# Side-chain edits in a minibinder against an Aeromicrobium WXG100 protein

A long, mostly helical protein surface poses a problem of matching. Its leucines, isoleucines and alanines offer nonpolar area to cover, while the charged and polar groups among them need either water or a partner. Here that surface belongs to a WXG100 family type VII secretion target from Aeromicrobium, and an 84-residue minibinder meets it with its first and third helices.

Target sequence: MNLRVDTDVVRGGGKQVQTMADRLVSTFSSAESSLRAAADDIGQPALETALAELLTTLKRTHPQIATNLGAFASEVTMAADAIDQTDIALADSVPETP

Starting binder sequence: DNKADEAQLYDKALKVIRLVVKEISERSDEKKAEVEQDLKEAEEKVEKLLAEPDEDVNKMADLFEYLFAVIVKLRKIYMKVINQ

Predicted complex (target, then binder):
Amino acid sequence: MNLRVDTDVVRGGGKQVQTMADRLVSTFSSAESSLRAAADDIGQPALETALAELLTTLKRTHPQIATNLGAFASEVTMAADAIDQTDIALADSVPETP
Amino acid sequence: DNKADEAQLYDKALKVIRLVVKEISERSDEKKAEVEQDLKEAEEKVEKLLAEPDEDVNKMADLFEYLFAVIVKLRKIYMKVINQ
């Protein structure tokens, strides 16, 4: 009846990935606000350029990273759910014998 | 997967850190050792993560948080140094 794969561990991994995606969204949003404020106050052209490039890179890659992690977390959860459905089906089809 | 996008972000973050550390070091002997150590630690953490054969989502998130926290810290130090 029980699969050798521990689906609670697998699902927990998916939840951890989703939590990381949520953390990254929050962290990047805070970083973006800080970088915008920093760019206003600096007065050093090379640093302003580097901050602008970081901001542009963050805005481009942050949604991709968060979306990819969220999609992966969803795939992990669906895999755990599919394994659980297989376990339920096997349990229903396996005779209960002493 | 996210590895190429992740590396670009780390590279840009380190560029900012290097430039801020350079500006602080040129202006403040008092802060120089501290901020040069911050840069060294940031570079080591990025190098270590990129050298690992397996990706670890927790370590990736932690490194992003760390690098941005360092940038925020260094910007605050820099602003104090230039406003002395």

All structures and binding effects described here are calculated, and only experiments could confirm them. Each variant edits the incumbent, the best binder so far, and is compared with it.

## Variant 1

Binder Glu23 to Ile replaces a helix 1 residue that hydrogen-bonds to target Gln44, and Phe68 to Trp enlarges a helix 3 ring lying against target Ala31 and Leu54. Predicted binding is reduced, and the starting design remains the incumbent. The variant cannot be placed reliably on the target, so its contacts are unknown. A lost hydrogen bond or crowding by the indole could be responsible.

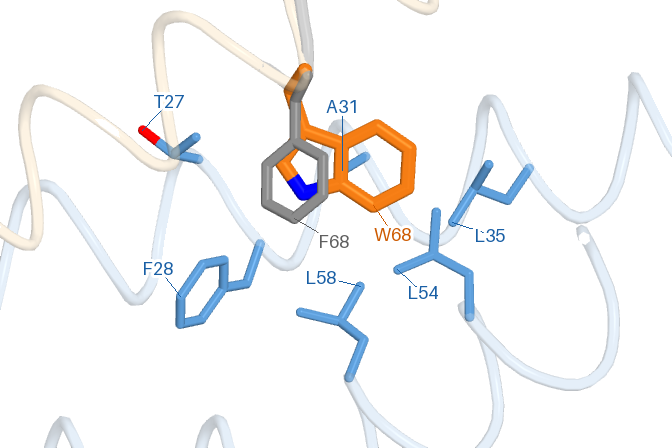
Phe68 to Trp is overlaid on the earlier design's pose, with the old side chain gray, the new one orange, and target residues including Ala31, Leu35 and Leu54 blue. Only one of the repeated predictions is pictured each time, with dashes for its possible hydrogen bonds; a bond that most other predictions lack is treated as absent in the text.

## Variant 2

In helix 1, Glu6 to Asp shortens a side chain that grazes target Ile65, while Glu23 to Leu replaces the hydrogen-bond partner of target Gln44. The variant ranks worse and is set aside. Asp6 has no lasting contact, and Leu23 rests against Gln44 without hydrogen bonding, although binder Ile71 gains contact with target Leu35. The missing polar interaction is a plausible cause, but neither edit is isolated.

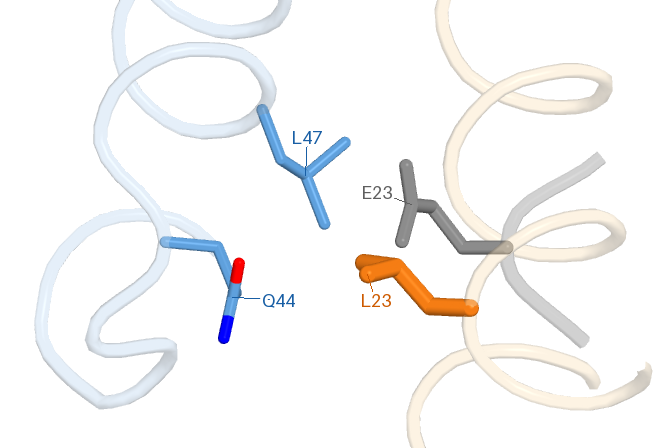
Glu23 to Leu is shown beside target Gln44 and Leu47.

## Variant 3

Asp5 to Leu and Val20 to Phe alter helix 1, where the aspartate lies against target Thr61 and Ile65 and the valine against target Leu47. Predicted binding is improved, and both edits enter the incumbent. Leu5 keeps those neighbors and adds target Gln64, Phe20 stays on Leu47, and binder Leu19 now reaches target Ala46. Leucine probably avoids the cost of holding a charge against Ile65, and the ring may cover Leu47 more fully. Their shares of the gain cannot be separated.

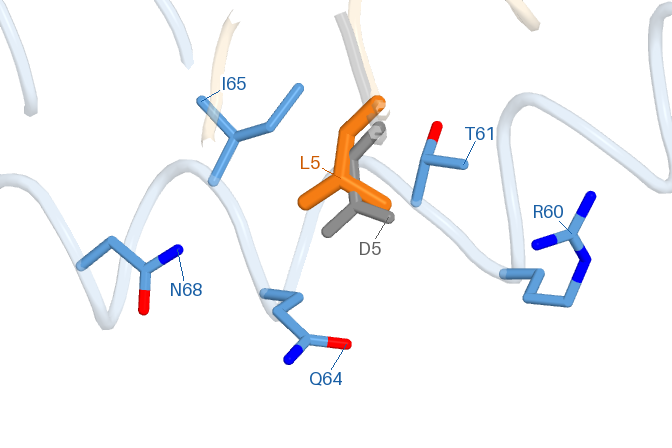
Asp5 to Leu appears with target residues including Thr61, Gln64 and Ile65.

## Variant 4

Ile82 to Asn puts a polar group at the end of helix 3, where the isoleucine only brushes target Ile42. Predicted binding is essentially unchanged, and the incumbent stays. Asn82 makes no persistent contact, which suggests that the original touch contributes little.

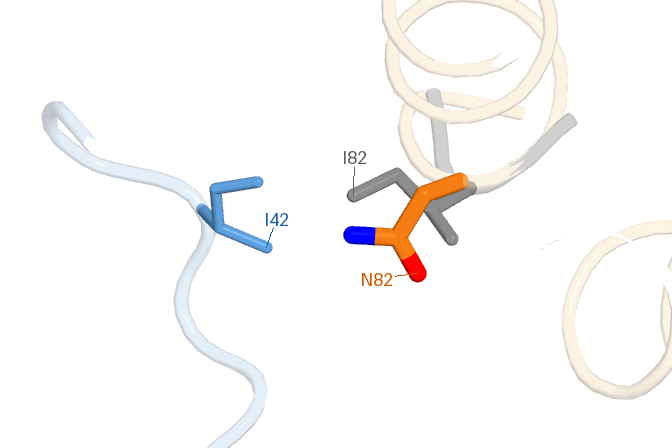
Ile82 to Asn is shown near target Ile42.

## Variant 5

Val72 to Asn changes a helix 3 residue that has no stable contact with the target. The variant ranks about level and is not kept. Asn72 skims target Ser34, while binder Arg75 loses its hydrogen bonds to the backbone of target Ala38 and Asp40. Those bonds may add little here, perhaps because water can replace them.

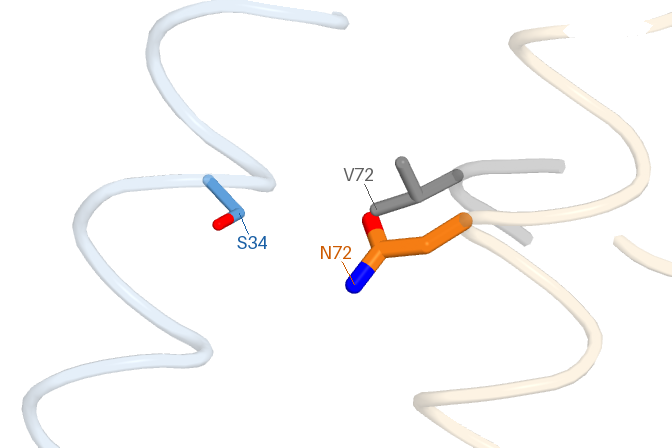
Val72 to Asn is drawn with target Ser34.

## Variant 6

Val16 to Phe enlarges a helix 1 residue nestled among target Ala50, Leu51 and Leu54, and Tyr78 to Leu removes a helix 3 ring that touches target Leu47. This variant is expected to be a far weaker binder and is dropped. No reliable bound arrangement emerges. The phenyl ring may overfill a space suited to valine, though loss of the tyrosine could also matter.

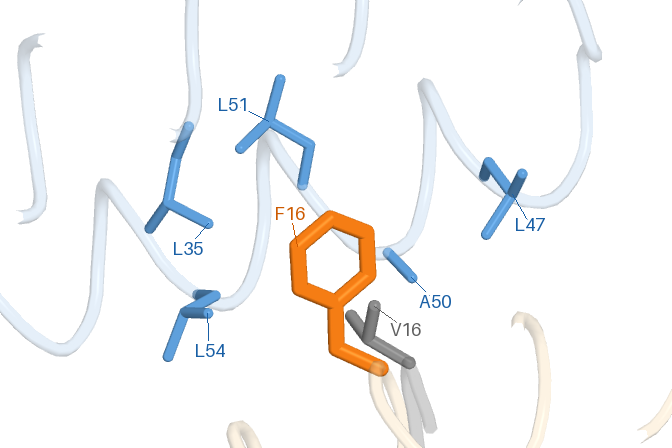
Val16 to Phe appears among target Leu35, Leu47, Ala50, Leu51 and Leu54.

## Variant 7

In helix 3, Met60 to Phe replaces a neighbor of target Leu24, and Ile82 to Leu reshapes the faint contact with target Ile42. Predicted binding holds about steady, so neither edit is kept. Phe60 touches target Leu24, Phe28 and Ile65, while Leu82 stays marginal. Binder Lys15 gains target Ala50, and binder Phe68 trades target Leu54 for Ser34. The wider contacts do not explain the flat result.

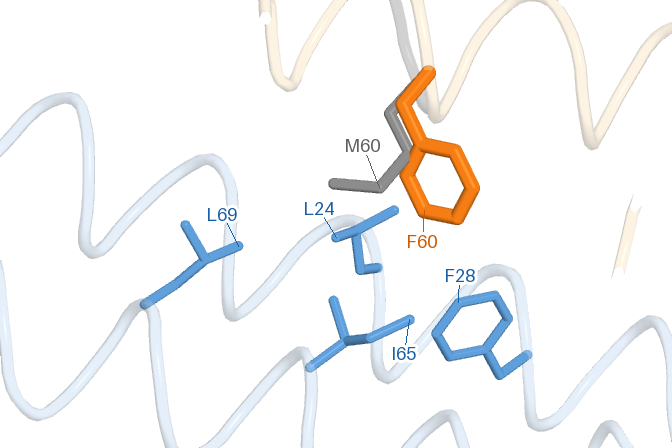
Met60 to Phe is shown with target Leu24, Phe28, Ile65 and Leu69.

## Variant 8

Val16 to Lys introduces a charge where valine meets target Ala50, Leu51 and Leu54, and Glu23 to His changes the partner of target Gln44. The pair is predicted to impair binding, and the incumbent stands. Lys16 forms a salt bridge with target Glu53 but leaves Leu51. His23 touches target Gln44 and Leu47 without the former hydrogen bond. The new ion pair apparently fails to repay the lost nonpolar fit, the lost hydrogen bond, or both.

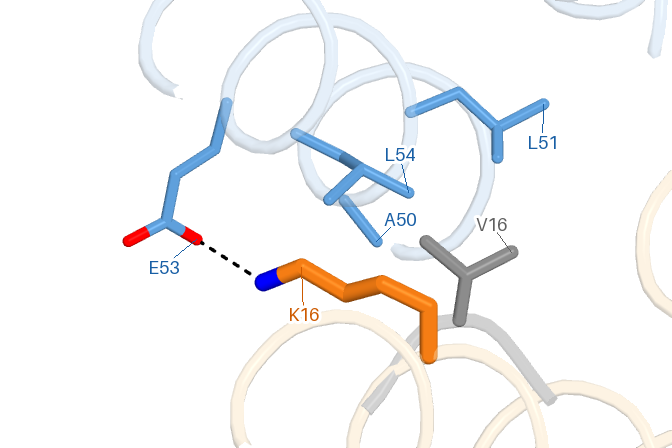
Val16 to Lys is drawn beside target Ala50, Leu51, Glu53 and Leu54.

## Variant 9

Phe20 to Ile removes the ring on target Leu47, while Val57 to Leu lengthens a helix 3 residue touching target Met20 and Leu69. The variant is predicted to bind more weakly and is discarded. Ile20 retains Leu47 and Leu57 adds target Val17, but other contacts lapse, including the one between binder Leu19 and target Ala46 gained in variant 3. This fits a preference for a ring at position 20, although the longer Leu57 could also shift the binder.

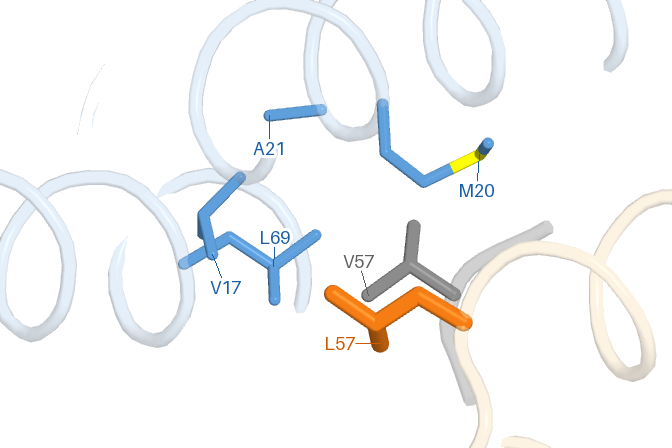
Val57 to Leu appears with target Val17, Met20, Ala21 and Leu69.

## Variant 10

Glu6 to Phe replaces a helix 1 residue that has no consistent contact in the incumbent, and Ala61 to Leu extends a helix 3 residue next to target Arg23. The result is predicted to bind more tightly and becomes the incumbent. Phe6 reaches target Phe28 and Ile65, and Leu61 spans target Arg23 and Leu24. Among other shifts, binder Asn58 gains a hydrogen bond to Arg23, and binder Phe68 moves from target Leu54 to Ser34. Covering a nonpolar patch from both helices likely explains the gain, which belongs to the pair.

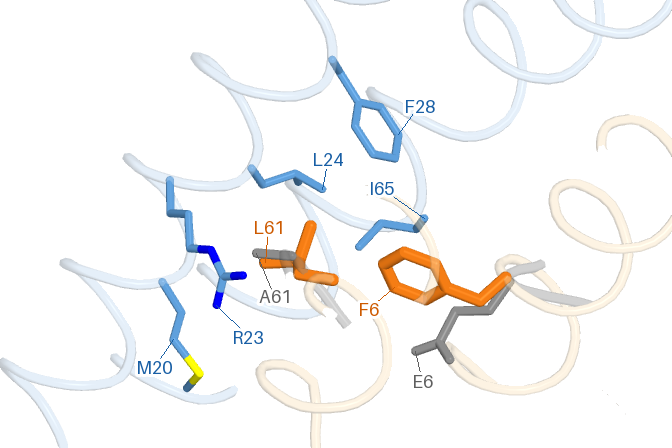
Ala61 to Leu and Glu6 to Phe are shown with target Met20, Arg23, Leu24, Phe28 and Ile65.

## Variant 11

Asp62 to Ser removes a helix 3 carboxylate that forms a salt bridge with target Arg23. Predicted binding is about the same, and Asp62 is retained. Ser62 hydrogen-bonds to the same arginine, so a neutral polar partner seems sufficient.

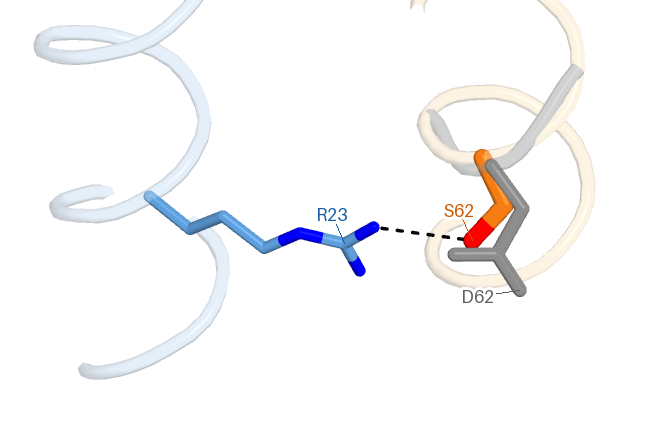
Asp62 to Ser is drawn next to target Arg23.

## Variant 12

Gln8 to Met and Leu9 to Phe change adjacent helix 1 residues. The glutamine hydrogen-bonds to target Arg60, and the leucine contacts target Phe28, Thr57 and Leu58. Together the edits reduce predicted binding, and neither is kept. Met8 lies against target Thr61 instead, and Phe9 exchanges the leucine's partners for target Leu54. The lost hydrogen bond or a poorly fitting ring may account for the decline.

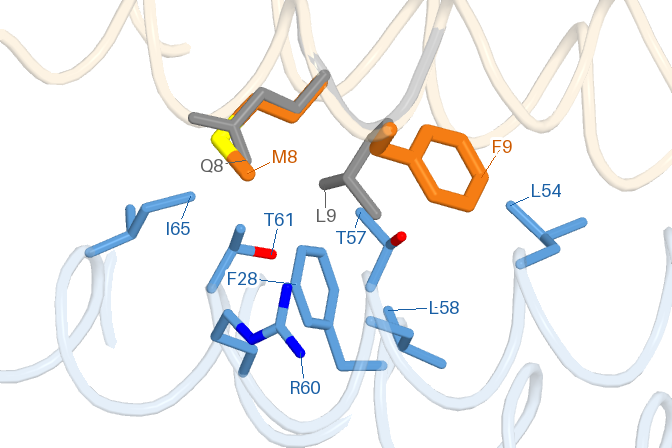
Leu9 to Phe and Gln8 to Met appear with target residues including Phe28, Leu54, Leu58, Arg60 and Thr61.

## Variant 13

Leu5 to Arg places a charge where leucine meets target Thr61, Gln64 and Ile65, and Leu61 to Ala trims the side chain on target Arg23 and Leu24. The variant ranks worse, so both leucines stay. Arg5 keeps the same neighbors and hydrogen-bonds to Gln64, while Ala61 touches only Leu24. As in variants 3 and 10, the result is consistent with a preference for substantial nonpolar side chains at one or both positions.

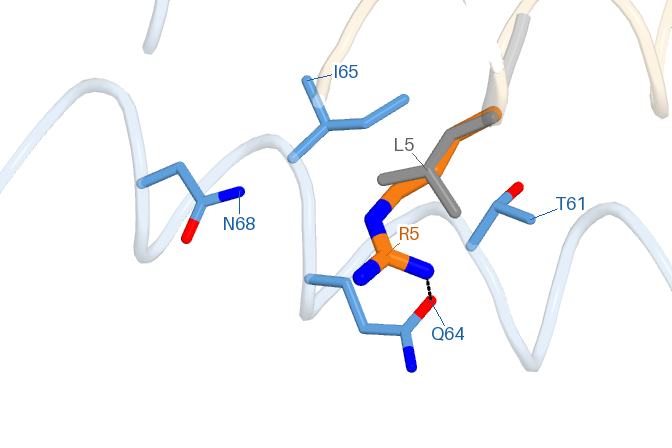
Leu5 to Arg is shown beside target Thr61, Gln64, Ile65 and Asn68.

## Variant 14

Leu9 to His alters the helix 1 contact with target Phe28, Thr57 and Leu58. Phe64 to Glu replaces a helix 3 ring bordered by target Thr27, Phe28, Ala31 and Leu58. Predicted binding is roughly unchanged, and the incumbent remains. His9 touches Leu58 and hydrogen-bonds to target Thr61, while Glu64 hydrogen-bonds to target His62. Binder Phe20 and Phe68 also pick up target leucines. These gains may offset the packing that is lost.

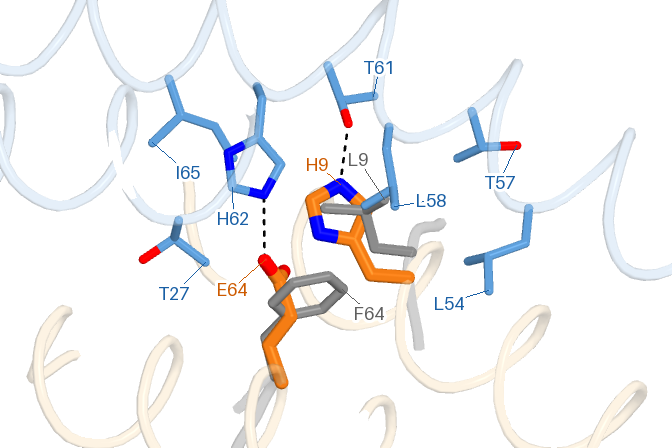
Leu9 to His and Phe64 to Glu are drawn with target residues including Thr27, Leu58, Thr61 and His62.

## Variant 15

Phe68 to Val shrinks the helix 3 side chain that now lies against target Ala31, Ser34 and Leu35. This single edit is predicted to improve binding and is carried forward. Val68 keeps Ala31 and Leu35, binder Ile71 also reaches Leu35, and binder Arg75 hydrogen-bonds to the backbone of target Ala38 and Asp40. Binder Phe20 and Phe64 lose target Ile42 and Thr27, respectively. The smaller side chain probably lets this stretch of helix settle more comfortably against the target.

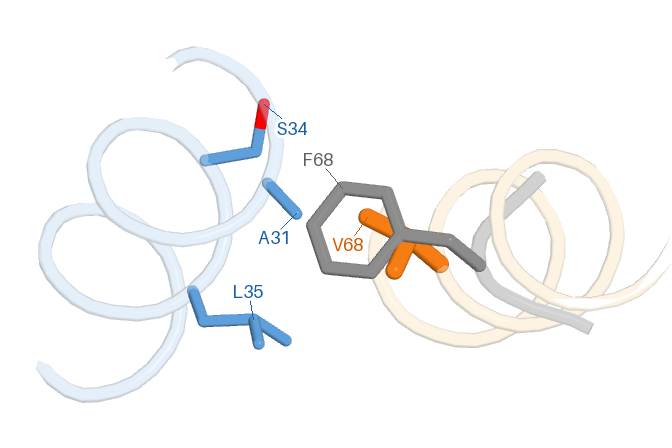
Phe68 to Val appears with target Ala31, Ser34 and Leu35.

## Variant 16

Gln8 to Glu adds a charge to the hydrogen-bond partner of target Arg60. Asn58 to Glu changes a helix 3 residue that touches target Met20 and hydrogen-bonds to target Arg23. The variant ranks about equal to the incumbent and is not adopted. Glu8 forms a salt bridge with Arg60, but Glu58 keeps only Met20, and binder Lys12 loses its salt bridge to target Glu53. The polar gains and losses may cancel.

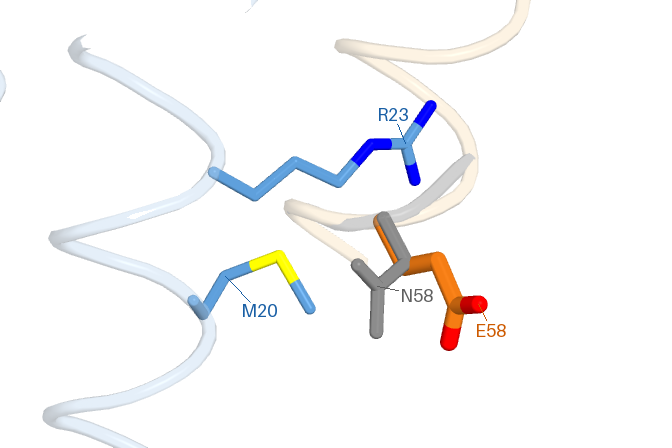
Asn58 to Glu is shown with target Met20 and Arg23.

## Variant 17

Ala33 to Glu changes a helix 2 residue with no regular target contact. Predicted binding is effectively unchanged, and the edit is left out. Glu33 also stays clear of the target, presumably because this helix lies outside the interface.

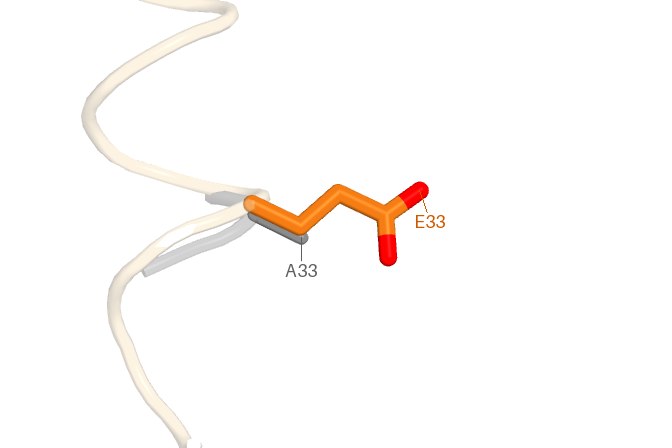
Ala33 to Glu is shown with no target residue close enough to draw.

## The final design and what the target favors

The best design is variant 15, which carries Asp5 to Leu, Glu6 to Phe, Val20 to Phe, Ala61 to Leu and Phe68 to Val. It ranks far better than the start, and its interface is predicted with confidence.

Final binder sequence: DNKALFAQLYDKALKVIRLFVKEISERSDEKKAEVEQDLKEAEEKVEKLLAEPDEDVNKMLDLFEYLVAVIVKLRKIYMKVINQ

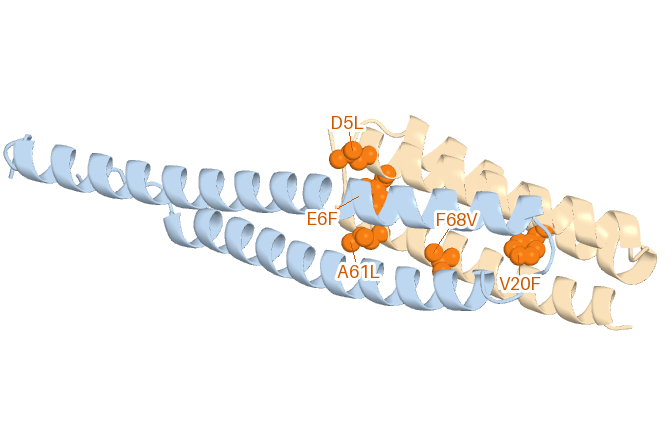
The final complex shows the target in pale blue and the binder in pale orange, with side chains that differ from the start as orange spheres.

The predictions favor nonpolar cover of target Leu24, Phe28 and Ile65, supplied by binder Leu5, Phe6 and Leu61, and an aromatic ring at binder position 20 against target Leu47. These preferences all rest on paired edits. Compact side chains suit binder position 68, facing target Ala31 and Leu35, and probably position 16, facing target Ala50, Leu51 and Leu54. Binder Leu9 and Phe64 fill the middle of the interface, although one hydrogen-bonding pair of replacements is tolerated.

Around this core, the modelled binder offers polar partners: Glu23 for target Gln44, Gln8 for target Arg60, lysines for target Glu53, and Asn58, Asp62 and Glu65 for target Arg23. The substitutions tried at binder positions 33, 72 and 82 make little difference. The predictions argue against large rings at position 68 and, less certainly, against bulk or charge at 16, charge at 5, and replacing Glu23.